User: The target is the heterocyst frequency control protein PatD from Cyanophyceae.

Target sequence: MAKLSEEVLTIVLNLQRQLLKLIDEVTATEFVIFEQFGEVEGTIDYFRQLQNAQERADSYYQRLFTTLRQIYPSQPIAAHDRLELLDQFIGEAEATIDAVGATISEIRRDFNLS

Starting nanobody, numbered sequentially along the chain: QVQLVESGGGLVQAGGSLRLSCAASERTPGINLLGWFRQAPGKEREFVAAIYWITGVTDYADSVKGRFTISRDNNKNTISLQMNSLKPEDTAVYYCAAAGAVRDKSDPSEWAHWGQGTQVTVSS

Advisor: The structures and the direction of every change in binding are computed predictions, unconfirmed by experiment.

User: The first variant changes the binder's G to L at position 56 and K to H at position 105. G56 grazes target D87, and K105 forms a salt bridge with target E84. What happens?

Advisor: The predicted effect is negative, so the starting design remains the current lead. No reliable pose emerges, but histidine, being mostly neutral, probably gives up the salt bridge.

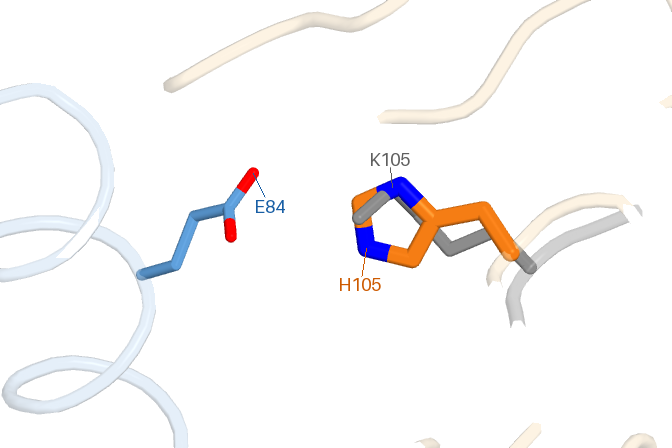
K to H at position 105 beside target E84, with the old side chain gray, the new one orange and target residues blue. Only one of the repeated predictions is pictured each time, with dashes for its possible hydrogen bonds; some don't hold up in repeat predictions, and the text doesn't count them.

User: What about G to A at position 30, W to N at 53 and G to D at 56? G30 makes a backbone hydrogen bond with target G91; the other two brush target D87.

Advisor: The predicted effect is strongly negative, with no trustworthy pose. The new aspartate may repel target D87, and replacing glycines may strain the loops.

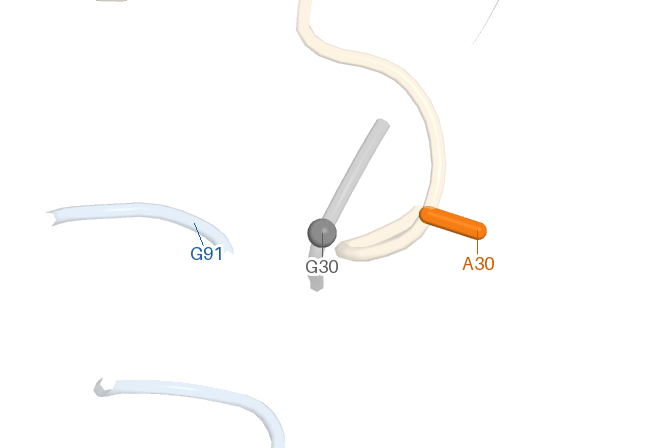
G to A at position 30, near target G91.

User: And Y to K at position 52 with V to S at 57? Y52 rests against target E84 and D87 and hydrogen-bonds to Q88, while V57 lies against target H80 and L83.

Advisor: This pair has a strongly negative predicted effect. The binder's placement is uncertain, though both substitutions plausibly remove packing surface.

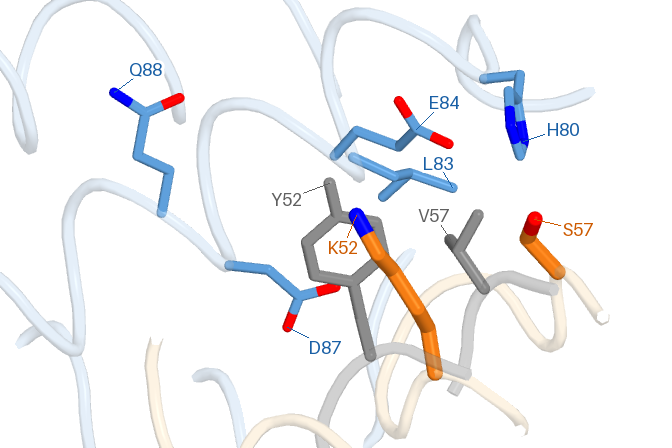
Y to K at position 52 and V to S at 57, with target H80, L83, E84, D87 and Q88.

User: Suppose Y to K at position 52 comes with I to G at 54 and D to T at 59. I54 contacts target V8, I90 and D87; D59 hydrogen-bonds to target H80 and sits near E84.

Advisor: The predicted effect is again strongly negative, without a dependable pose. Losing both the ring and the isoleucine side chain probably strips too much packing from CDR2.

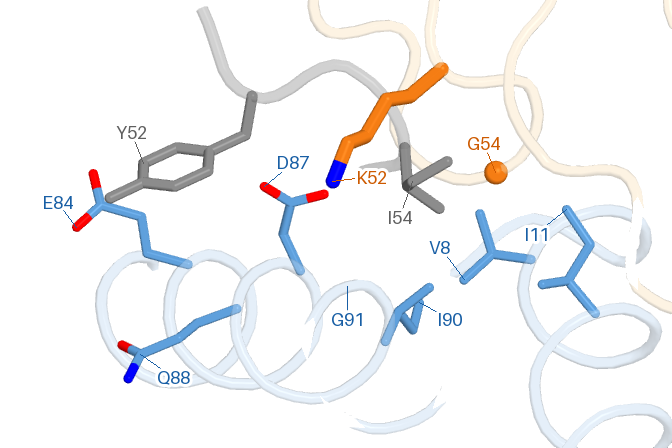
I to G at position 54 and Y to K at 52, with target V8, E84, D87 and I90.

User: How about P to V at position 29 and D to N at 59? P29 leans on target E94, and D59 has that bond to target H80.

Advisor: The predicted effect is positive, making this the current lead. V29 touches target E94 and A95, and N59 hydrogen-bonds to target E84 instead of H80, although binder G30 loses its backbone bond. Added packing or relief of repulsion between acids could explain the gain.

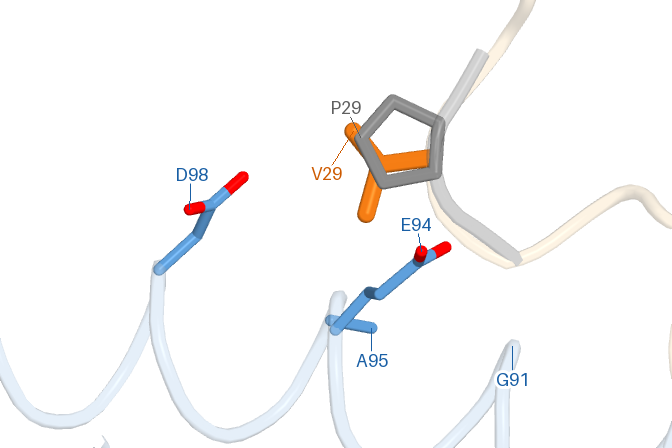
P to V at position 29, near target E94 and A95.

User: What if T to L at position 55 accompanies two reversions, V to P at 29 and N to D at 59? T55 contacts target D87, hydrogen-bonding through both backbone and side chain.

Advisor: Here the predicted effect is negative. L55 reaches target V8, L83 and L86 but loses the side-chain bond, and binder I54 loses contact with V8. D59 again sits near target E84's like charge, so leucine cannot be singled out.

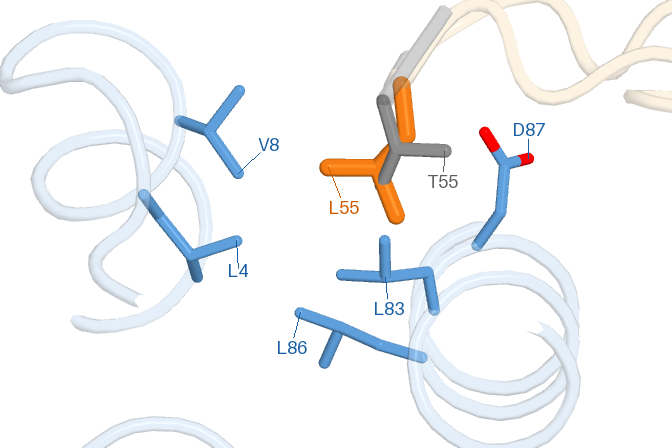
T to L at position 55, among target V8, L83, L86 and D87.

User: And Y to H at position 52 alone? In the current lead, Y52 lies against target E84 and D87.

Advisor: Its predicted effect is strongly negative. No pose is well supported, but the smaller, more polar ring likely covers this helix less well.

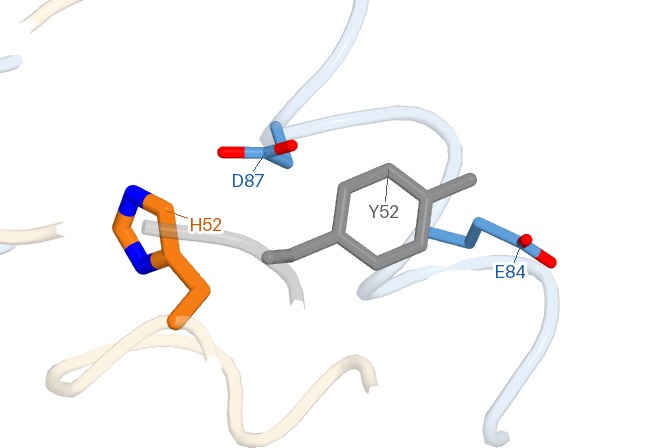
Y to H at position 52, beside target E84 and D87.

User: What about Y to H at position 52 with I to Y at 54 and T to Y at 55? All three old residues touch target D87.

Advisor: The predicted effect is strongly negative, with the placement unresolved. H52 could account for that alone, though two tyrosines may also crowd the site.

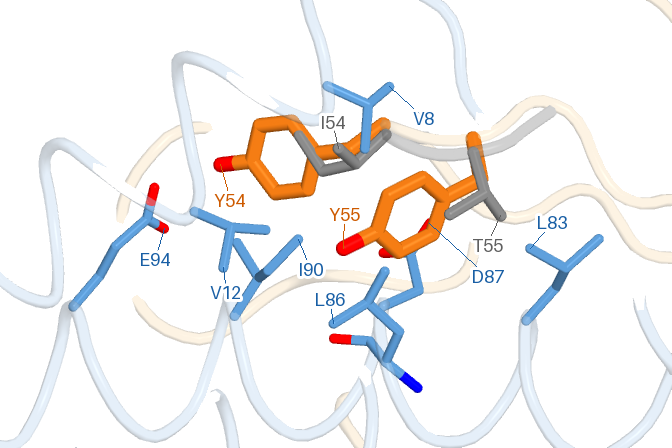
T to Y at position 55 and I to Y at 54, overlaid on the earlier pose near target V8, L83, D87 and I90.

User: How do I to V at position 54 and T to N at 55 fare? I54 touches target V8 and I90, and both residues hydrogen-bond to target D87.

Advisor: Although the substitutions are conservative, their predicted effect is strongly negative. Lacking a reliable pose, one can only infer that the fit around D87 is sensitive to side-chain shape.

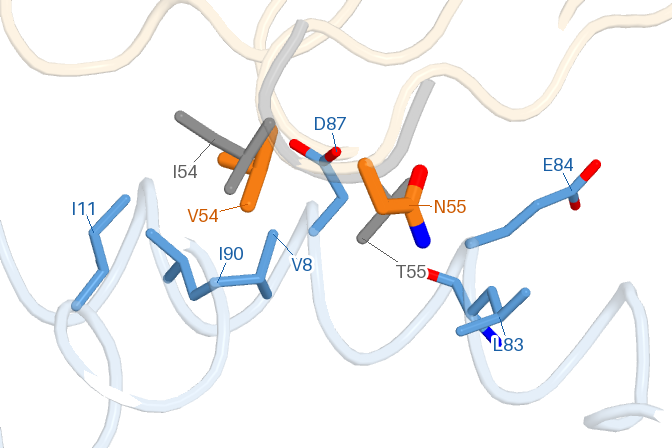
I to V at position 54 and T to N at 55, overlaid on the earlier pose near target V8, D87 and I90.

User: Consider R to L at position 27, Y to D at 52 and A to V at 101. On the target, R27 pairs with E94, Y52 covers E84 and D87, and A101 touches Q88.

Advisor: The predicted effect is strongly negative, and the pose is uncertain. Removing a salt bridge and placing an acid beside two target acids are both plausible causes.

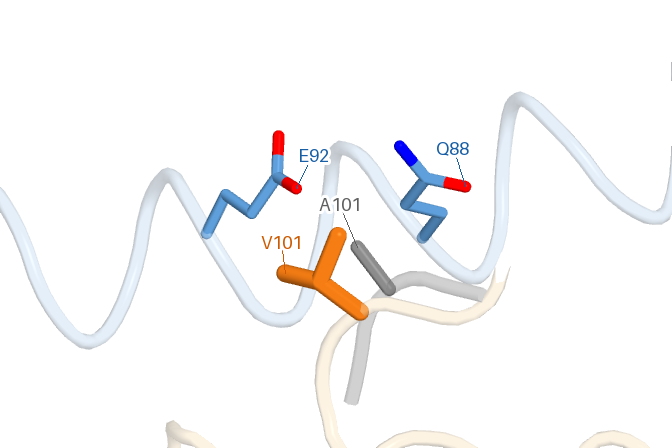
A to V at position 101, overlaid on the earlier pose near target Q88 and E92.

User: What does Y to W at position 52 do, at that same contact with target E84 and D87?

Advisor: Its predicted effect is positive, and this variant becomes the current lead. W52 keeps both contacts and also rests against target Q88, suggesting that the broader ring covers more of the helix.

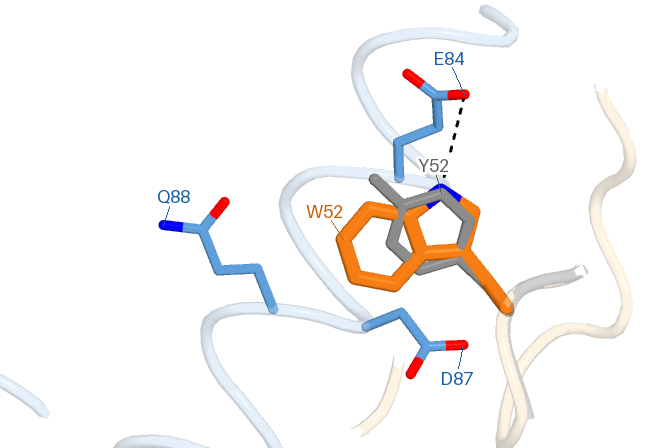
Y to W at position 52, with target E84, D87 and Q88.

User: Next come N to H at position 32, T to V at 55 and N to M at 59. N32 and T55 hydrogen-bond to target D87, and N59 to target E84.

Advisor: Together they have a strongly negative predicted effect and give no convincing pose. Valine and methionine cannot replace those side-chain hydrogen bonds, which probably contributes.

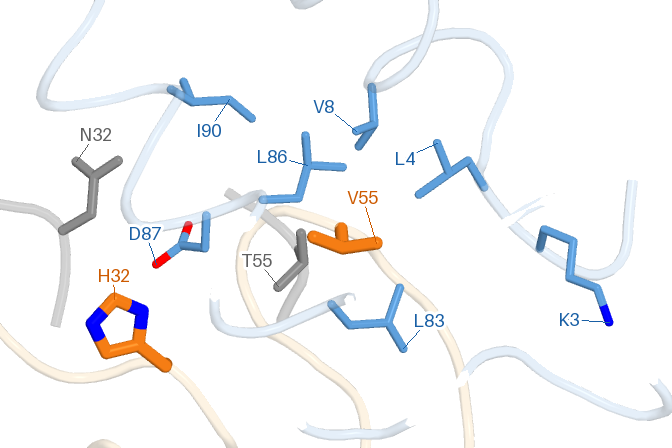
T to V at position 55 and N to H at 32, near target V8, L83, D87 and I90.

User: And W to Y at position 52, V to S at 57 and N to D at 59? On the target, W52 covers E84, D87 and Q88, V57 meets H80 and L83, and N59 bonds to E84.

Advisor: The predicted effect is strongly negative, with no settled placement. Undoing the tryptophan gain likely matters, while serine may lose packing and aspartate may restore repulsion.

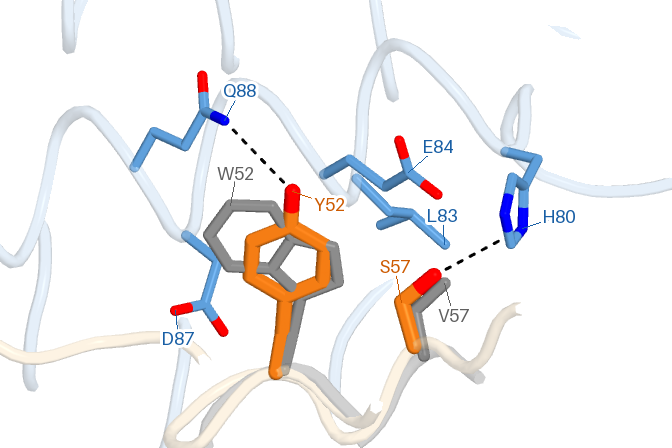
W to Y at position 52 and V to S at 57, with target H80, L83, E84, D87 and Q88.

User: What about G to R at position 100? G100, in CDR3, only skims target Q88.

Advisor: The predicted effect is negative. R100 lies against target E92 without forming a salt bridge, and binder V29 loses target A95, so the extra bulk may shift the binder.

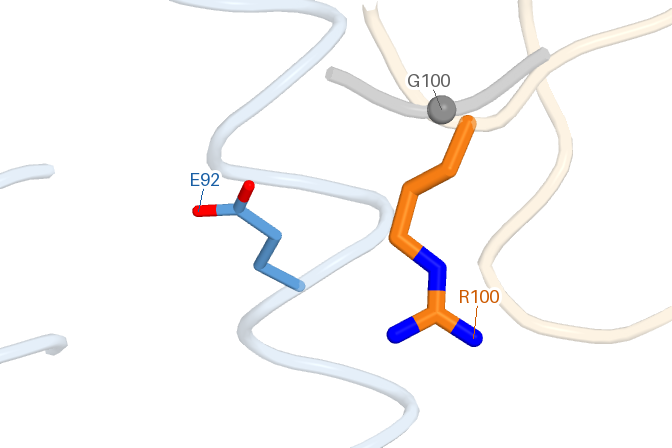
G to R at position 100, beside target E92.

User: Take T to V at position 28, W to R at 53 and I to T at 54. T28 has no lasting target contact, W53 grazes target D87, and I54 touches target V8, D87 and I90.

Advisor: The predicted effect is positive, and all three enter the current lead. T54 still meets V8 and I90, keeps its backbone bond to D87 and adds a side-chain one. That hydroxyl may help, as might R53's charge near an acidic surface, though R53 hardly touches D87 and V28 makes no steady contact.

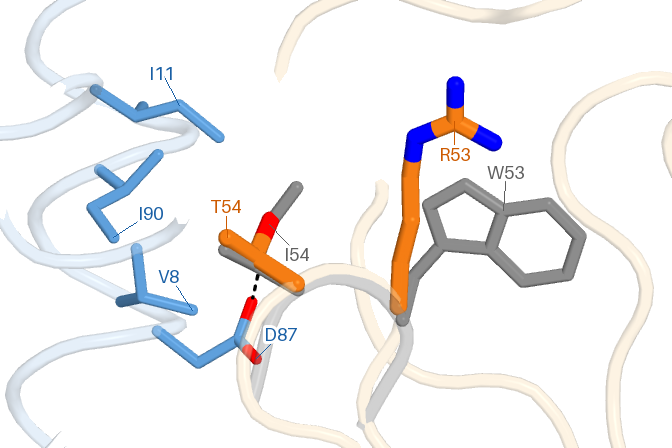
I to T at position 54 and W to R at 53, with target V8, I11, D87 and I90.

User: And L to M at position 34? L34 makes no persistent contact with the target.

Advisor: The predicted effect is about neutral, so the current lead keeps L34. M34 also lacks steady contact, which probably explains why.

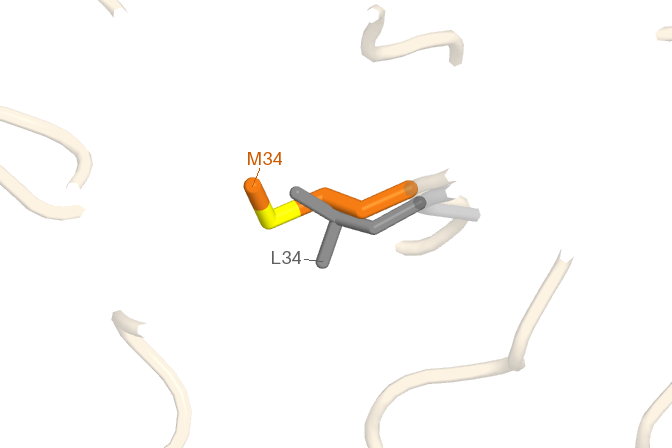
L to M at position 34, with no target residue close enough to draw.

User: How about N to R at position 32 and R to Y at 53? N32 hydrogen-bonds to the backbone and side chain of target D87, which R53 just brushes.

Advisor: The predicted effect is strongly negative. R32 keeps the backbone bond, touches target G91 and forms salt bridges with target D87 and E94, while Y53 stays peripheral. However, binder R27 loses its bridge to E94, and binder V29 loses its packing. The long arginine may gain contacts at its neighbours' expense.

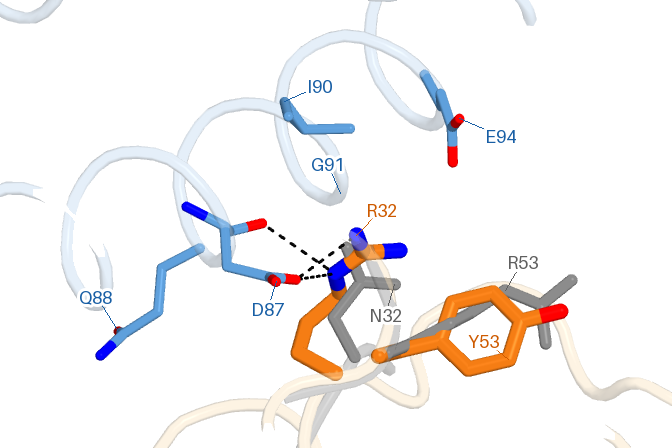
N to R at position 32 and R to Y at 53, near target D87, G91 and E94.

User: Which design is best overall, and what does this target want?

Advisor: The best is the current lead, carrying V28, V29, W52, R53, T54 and N59. Their combined predicted effect is strongly positive relative to the start, and the interface is modelled with confidence.

Final sequence: QVQLVESGGGLVQAGGSLRLSCAASERVVGINLLGWFRQAPGKEREFVAAIWRTTGVTNYADSVKGRFTISRDNNKNTISLQMNSLKPEDTAVYYCAAAGAVRDKSDPSEWAHWGQGTQVTVSS

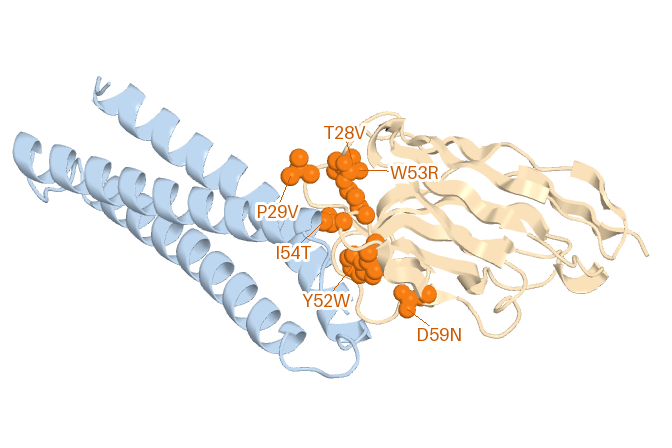
The whole final complex, with the target pale blue, the binder pale orange and side chains that differ from the start as orange spheres.

The predictions favor compact hydrogen-bonding side chains around target D87, supplied by binder N32, T54 and T55. They favor a large aromatic at binder position 52, the best-isolated preference: tryptophan beats tyrosine, and histidine falls far behind. Small hydrophobic residues suit the flanks, with binder V29 against target E94 and A95, and binder V57 against target H80, L83 and E84.

Binder R27 and K105 provide positive partners for target E94 and E84, respectively. Binder N59 and W52 also hydrogen-bond to E84, and the backbone of binder T58 holds target H80.

The predictions disfavor arginine at binder position 100. Less certainly, because the substitutions come in groups, they also disfavor acids facing target E84 or D87, bulky residues at binder positions 32, 54 and 55, and serine at 57.